Biochemist: A tyrosine on one of the target's helices sits among several side chains of the starting binder, offering both a ring to lean on and a hydroxyl for hydrogen bonding. The target is the sugar phosphatase YidA from Spirochaetia, or possibly one domain of it, and the binder is an 83-residue minibinder.

The target sequence is: MYTVLALDLDGTLTNSTKQIPQRNKDAVRLARERGVHIVLASGRPVLGIEHVAHELGLIGTEATILAYNGGQLVSTADLSVLWERSVDLPTIHTCFAYAKEKGLAALSYDEVGVITEMPDDVHVKLEAYNNAIPIRRVDDLIAETPKPMPKVMIVGEPSLLKLARQDLLPLVGDRADLGFSDPFFMEITARGVQKASSLQVLLGLLNRKEEELMVIGDGLNDVPMFSIAGLAVAMENASDEVKSHAHVLTTSNDEDGVARAIETHILAK

The starting binder is: GDDDATGETPEEREARRRRIKELSKELAKFLAAFFKKLDPNLEVPSPEGMEGIDPEERAKFDKELEKYRKEWKELVDAEDRSR

Co-folded model of the target and the binder:
Amino acid sequence: MYTVLALDLDGTLTNSTKQIPQRNKDAVRLARERGVHIVLASGRPVLGIEHVAHELGLIGTEATILAYNGGQLVSTADLSVLWERSVDLPTIHTCFAYAKEKGLAALSYDEVGVITEMPDDVHVKLEAYNNAIPIRRVDDLIAETPKPMPKVMIVGEPSLLKLARQDLLPLVGDRADLGFSDPFFMEITARGVQKASSLQVLLGLLNRKEEELMVIGDGLNDVPMFSIAGLAVAMENASDEVKSHAHVLTTSNDEDGVARAIETHILAK
Amino acid sequence: GDDDATGETPEEREARRRRIKELSKELAKFLAAFFKKLDPNLEVPSPEGMEGIDPEERAKFDKELEKYRKEWKELVDAEDRSR
Repeated sequence: MYTVLALDLDGTLTNSTKQIPQRNKDAVRLARERGVHIVLASGRPVLGIEHVAHELGLIGTEATILAYNGGQLVSTADLSVLWERSVDLPTIHTCFAYAKEKGLAALSYDEVGVITEMPDDVHVKLEAYNNAIPIRRVDDLIAETPKPMPKVMIVGEPSLLKLARQDLLPLVGDRADLGFSDPFFMEITARGVQKASSLQVLLGLLNRKEEELMVIGDGLNDVPMFSIAGLAVAMENASDEVKSHAHVLTTSNDEDGVARAIETHILAK
Repeated sequence: GDDDATGETPEEREARRRRIKELSKELAKFLAAFFKKLDPNLEVPSPEGMEGIDPEERAKFDKELEKYRKEWKELVDAEDRSR
């Protein structure tokens, strides 16, 4: 029996118009009412997942946000941080100083949203748009980032970001991963962070086994979670590569695929 | 340089590099046009502001952006393999 359900957001929980279908909301609620621990797993900052958790009625309940692609685990009951892997301050500040010297936009996150020195940069706007969180302008991003962060970013013209990665790897590559989630987004994260490793930490905290884990996803960044799950479910809208790592398929995100998977594999027991 | 382990000619490699530069400019213009069109009275992005965007226009934007991302990834992956 599956007692933990990990859900990806975009392309999985949300449909092609970025809305959560009512049938998905109902299925998640019914699974939770049966004692299933819900995990919302995403590359987004916590604040960008929190409003999804609220829409699902998870805030104030025993569920988990797996944010920053696995860099942080947050309880939805009280929004406390259960576990975190963060990039150290010297690394973050080195990257931000580089961006400032080269005229590239950099960003971090606070309790309000995206923080940046360049709020009018279209790539910064895209990051905030993708997460549905505000932008707050700051005068000194280094000063406004006084603690390690699970993720910070340098954003901009893709060829300049490739040069930035090339210049920064000798300086910080032993302490951080510099990855591209998007041609114009270079993400700076602690080395080795991924959804599967933090999900394993969560299973340990919950005293649950991997055999009890069901995962539903559609992206390549979900594949590591598939590899540890008792049941890995790929959305029909996923690529053939993603599907090849799943145990079963469900219908697309426009055909209530999450709800159908929950109904079939949890509710119909 | 010259043809390499990929079998790619110098002309093909240069065409790819030109397309990468063109695509970068197209992406920036595409993003700027979208954000310029948003109602300035909407607090976008925020949860409340996002509800004010026409879902069909949002879907069109996201779909077109994905086409850019896909072409970009193919070009960059090919460039990395040629090195």

How do they fit together?

Structural biologist: All the structures and binding outcomes here come from computation, not measurement. That tyrosine is Tyr129, on a target helix with Val122, Lys125 and Leu126. Binder residues Leu31, Phe34 and Phe35 from helix 1, Met50 from helix 2, and Phe61 and Leu65 from helix 3 cover this surface. Nearby, the binder's Leu27 meets target Phe184, while its Asp62, Arg69 and Asp80 form salt bridges with target Lys18, Asp182 and Lys162, respectively.

Biochemist: What does R58M/V76D do in helix 3?

Structural biologist: The pair is predicted to be helpful. Arg58 touches target Lys18 and hydrogen-bonds to Tyr129, whereas Met58 keeps only Lys18. Binder Asp62 also loses its bond to the tyrosine. Val76 hardly reaches target Lys162, but Asp76 forms a salt bridge with it. Adding a negative charge by one lysine and removing a positive charge by another both make sense, though neither change can claim the credit alone. Both are carried forward.

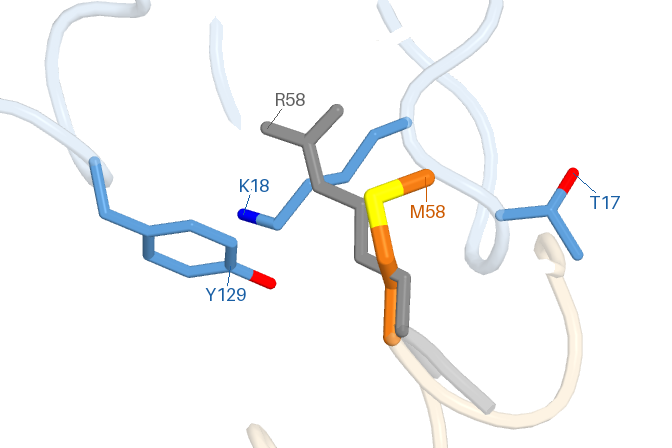
R58M is shown near target Thr17, Lys18 and Tyr129, with the old side chain gray, the new one orange and target residues blue. In every panel, a dashed line is a polar contact in that particular model; the text follows the consensus of the predictions, so the two can differ.

Biochemist: And L31N, in helix 1?

Structural biologist: That is predicted to be very harmful. Leu31 rests against target Val122 and Leu126, which Asn31 only grazes, and binder Leu65 loses touch with target Phe184. A polar amide is probably a poor filler for this greasy spot, even though Asp62 regains its bond to the target tyrosine.

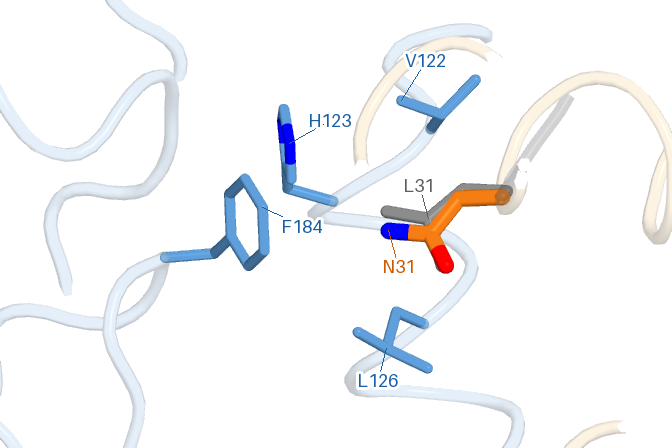
L31N is shown with target Val122, His123, Leu126 and Phe184.

Biochemist: What about W72L, in helix 3?

Structural biologist: The prediction is that it is helpful. Trp72 lies against target Pro158, Lys162 and Pro183, while Leu72 turns to Phe184. Binder Arg69 also reaches Phe184 as Leu65 leaves it, Asp76 meets target Pro183, and Asp62 recovers its hydrogen bond to Tyr129. The smaller side chain may let the helix settle more comfortably. The best design so far now carries R58M/W72L/V76D.

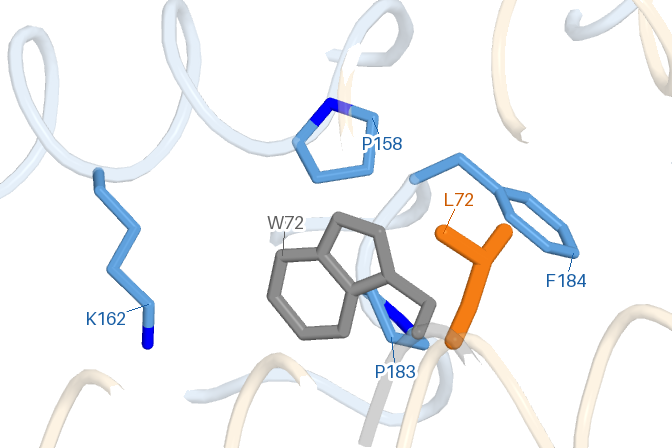
W72L is shown with target Pro158, Lys162, Pro183 and Phe184.

Biochemist: How does V44A fare, in the loop after helix 1?

Structural biologist: It is predicted to be harmless, with no real gain. Val44 has no consistent partner in the best design so far, and Ala44 touches target Pro134 and Ile135. A methyl group presumably buries too little to matter, so valine stays.

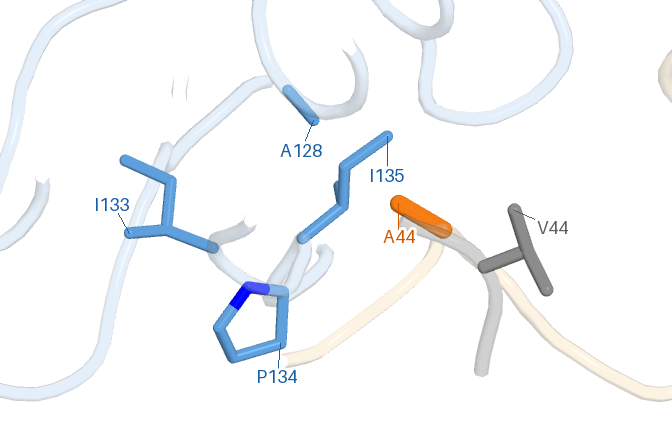
V44A is shown with target Ala128, Ile133, Pro134 and Ile135.

Biochemist: And the combination V44A/A59K?

Structural biologist: This candidate is also predicted to be harmless. Ala44 now touches only target Ile135. In helix 3, Ala59 just brushes target Ser16 and Thr17, whereas Lys59 lies against Ser16. These look like peripheral contacts, and neither change is kept.

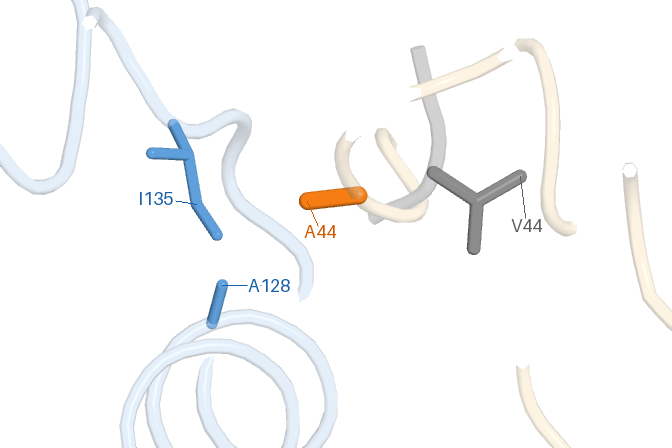
V44A is shown with target Ala128 and Ile135.

Biochemist: E43R reverses a charge in the binder's loop. What follows?

Structural biologist: The reversal is predicted to be harmless and is not retained. Neither glutamate nor arginine holds a contact with the target, which probably explains the indifference.

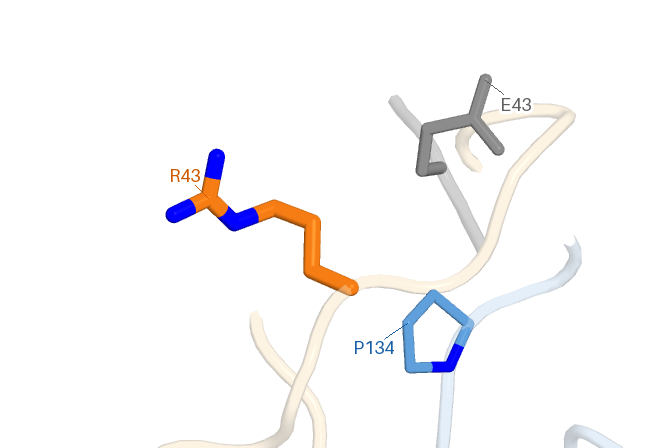
E43R is shown near target Pro134, with the old binder laid onto the new pose.

Biochemist: What happens with L42F/M58K?

Structural biologist: Together they are predicted to be harmless. Loop position 42 has no lasting target contact with either side chain. Met58 rests on target Lys18, but Lys58 only skims Thr17, Lys18 and Tyr129. Elsewhere, binder Asp39 gains a salt bridge to target Lys125, and Phe61 loses target Leu126. Gains and losses may cancel, and the pair is left behind.

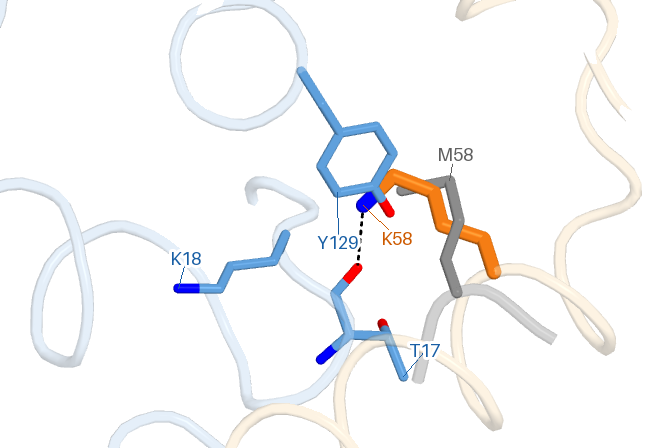
M58K is shown with target Thr17, Lys18 and Tyr129.

Biochemist: And L42F by itself?

Structural biologist: Alone, too, it is predicted to be harmless. Here the ring reaches target Lys125, a contact Leu42 lacks, but brings no advantage, so leucine stays. By inference, lysine at binder position 58 is also roughly neutral, which suggests methionine is not essential.

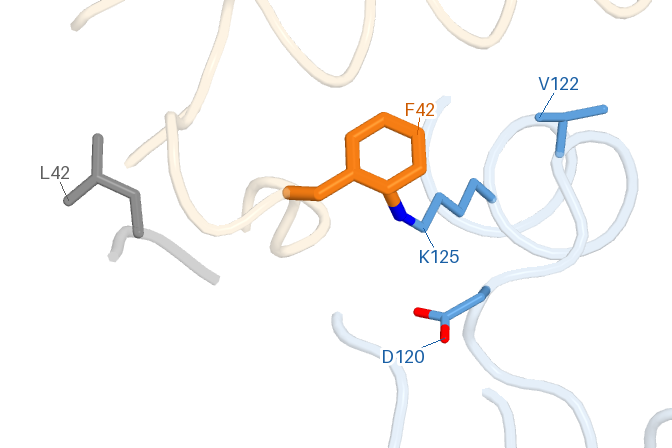
L42F is shown with target Asp120, Val122 and Lys125, with the old binder laid onto the new pose.

Biochemist: What about R83E, at the binder's C terminus?

Structural biologist: Harmless is the prediction, and it is not adopted. Arg83 scarcely touches target Gln166, and Glu83 has no stable partner. The tail seems to contribute little with either charge.

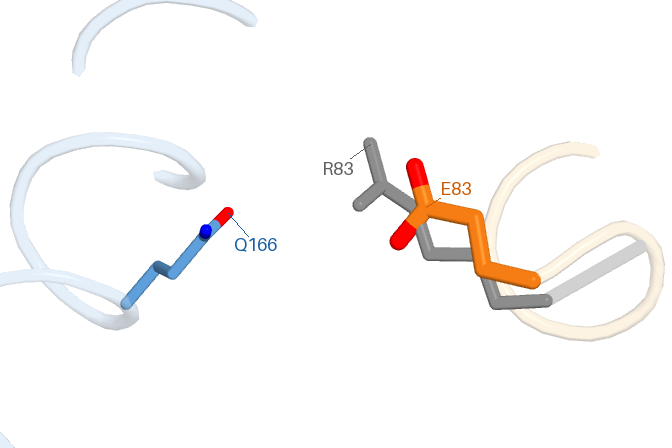
R83E is shown near target Gln166.

Biochemist: How does L31M do?

Structural biologist: Methionine is predicted to be harmless. It covers target Val122 and Leu126 just as leucine does. Set beside the asparagine result, this suggests the position needs a sizeable nonpolar side chain more than one exact shape. Leu31 remains.

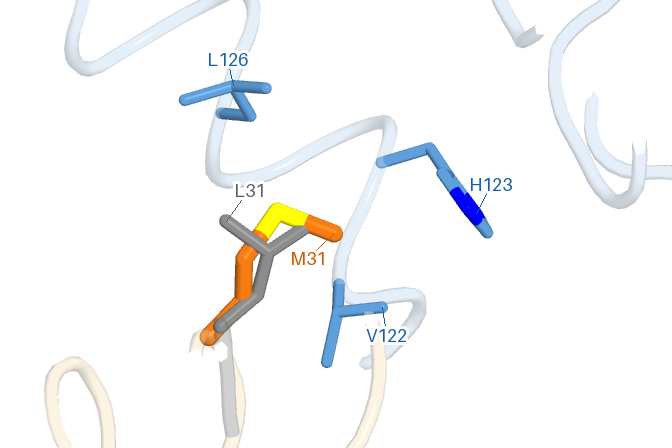
L31M is shown with target Val122, His123 and Leu126.

Biochemist: What comes of L27N/M58L?

Structural biologist: That pair is predicted to be severely harmful. In helix 1, Leu27 sits against target Phe184, while Asn27 barely reaches it or His123. Leu58 trades target Lys18 for Tyr129, and binder Asp76 loses target Pro183. I suspect the amide, since it replaces a hydrophobic partner of an aromatic ring, but no candidate separates the two changes.

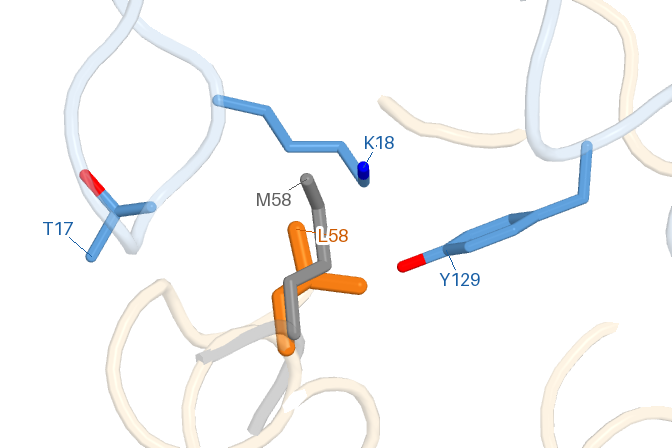
M58L is shown with target Thr17, Lys18 and Tyr129.

Biochemist: And P45E, in the binder's loop?

Structural biologist: It is predicted to be harmless. Pro45 touches target Ile135 in the best design so far, whereas Glu45 merely brushes Pro134. That contact appears dispensable, but with nothing gained the proline stays.

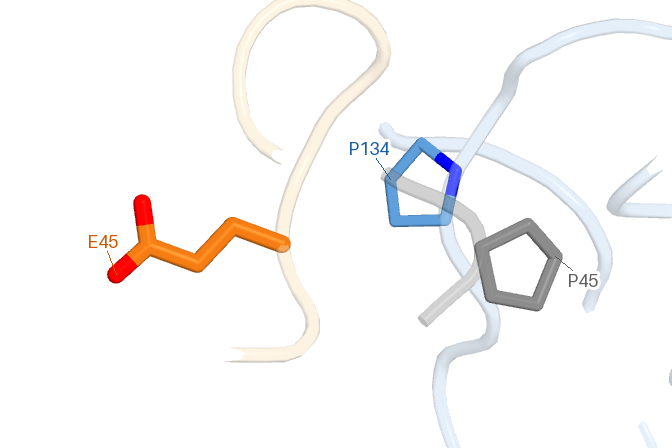
P45E is shown near target Pro134, with the old binder laid onto the new pose.

Biochemist: What is the effect of A28S/F35Y, both in helix 1?

Structural biologist: The combination is predicted to be harmful. Ala28 and Ser28 both make only glancing contact around target Val122. Phe35 lies against target Lys125, Leu126 and Tyr129. Tyr35 instead leans on Val122 and Lys125, hydrogen-bonding to the backbone of Lys125 and Leu126. Those bonds may not repay the lost nonpolar packing, although the serine could share the blame.

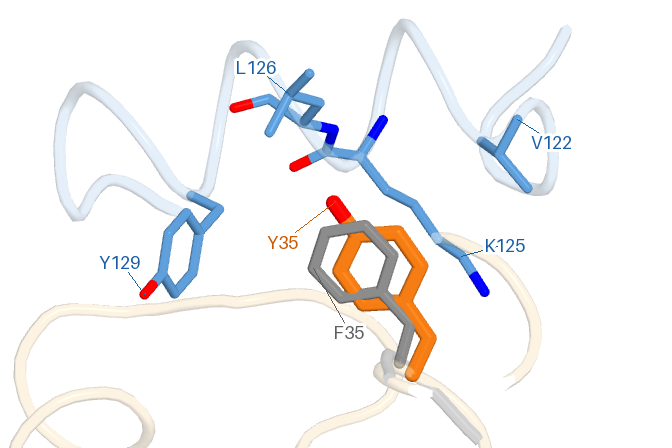
F35Y is shown with target Val122, Lys125, Leu126 and Tyr129.

Biochemist: And F61Y/D76Q, in helix 3?

Structural biologist: For this candidate the prediction is harmful. Phe61 packs against target Leu126 and Tyr129, but Tyr61 keeps no firm contact. Gln76 still touches target Lys162, yet lacks the charge for a salt bridge and no longer meets Pro183. Binder Met58 also leaves target Lys18. Either the added hydroxyl or the missing charge could be responsible.

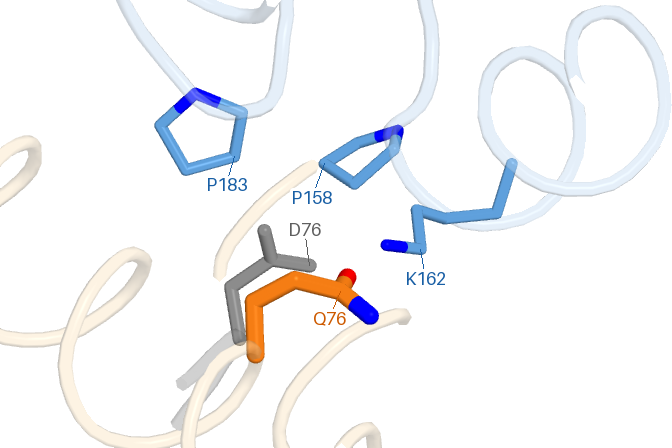
D76Q is shown with target Pro158, Lys162 and Pro183.

Biochemist: What does I20D/M58Y do?

Structural biologist: It is predicted to be strongly harmful. Ile20, in helix 1, rests on target Pro158, which Asp20 hardly touches. Tyr58 spreads across target Thr17, Lys18 and Tyr129, while binder Asp62 loses its bond to Tyr129 and Asp76 loses target Pro183. A carboxylate may suit the proline ring poorly, or the bulky Tyr58 may crowd its neighbors. The pairing leaves that open.

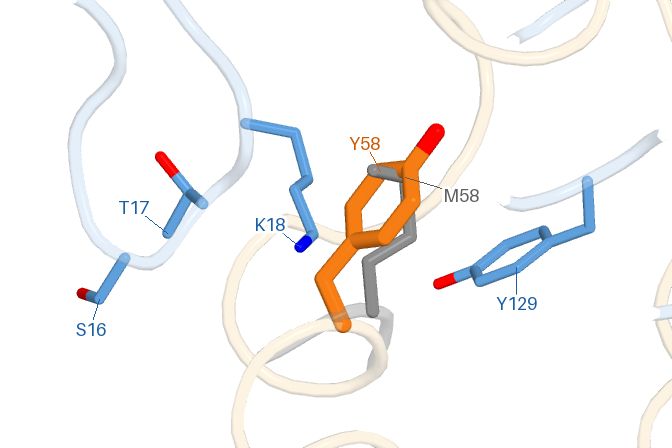
M58Y is shown with target Ser16, Thr17, Lys18 and Tyr129.

Biochemist: How about A59H?

Structural biologist: Histidine is predicted to be harmless there. Where Ala59 only grazes the target loop, His59 touches Thr17 and hydrogen-bonds to the backbone of Ser16. The contacts alone don't explain the lack of gain, and alanine stays.

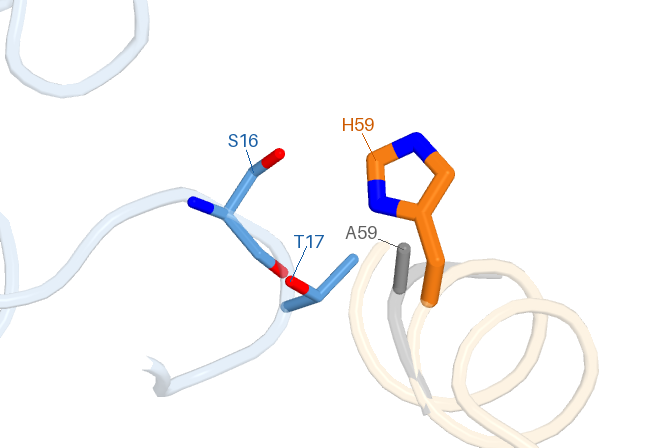
A59H is shown with target Ser16 and Thr17.

Biochemist: Which design comes out best overall?

Structural biologist: The one carrying R58M/W72L/V76D. It is predicted to be far better than the start, and its modelled interface is confident.

Its sequence is: GDDDATGETPEEREARRRRIKELSKELAKFLAAFFKKLDPNLEVPSPEGMEGIDPEEMAKFDKELEKYRKELKELDDAEDRSR

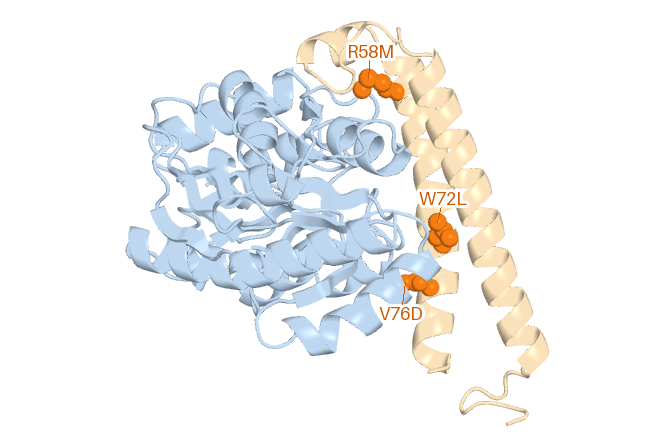
The whole final complex is shown with the target pale blue, the binder pale orange and the side chains changed by R58M/W72L/V76D as orange spheres.

Biochemist: So what does this target want from a binder?

Structural biologist: The predictions favor nonpolar cover for target Val122, Leu126 and Tyr129, supplied by leucine or methionine at binder position 31, phenylalanines at 34, 35 and 61, Met50 and Leu65. Target Phe184 takes the binder's Leu27 and Leu72, with leucine preferred to tryptophan at 72, and target Pro158 takes Ile20.

Around that core, the favored design has complementary charges: binder Asp62 for target Lys18, Arg69 for target Asp182, and Asp76 and Asp80 for target Lys162. Of these, only position 76 is varied, and never alone.

The clearest thing to avoid is a polar amide at binder position 31. Polar replacements at 20 and 27, and tyrosine at 35 or 61, also look risky, though that evidence comes from paired changes. Binder positions 42 to 45, 59 and 83 tolerate the changes tried, and extra contacts at these edges bring no predicted gain in binding.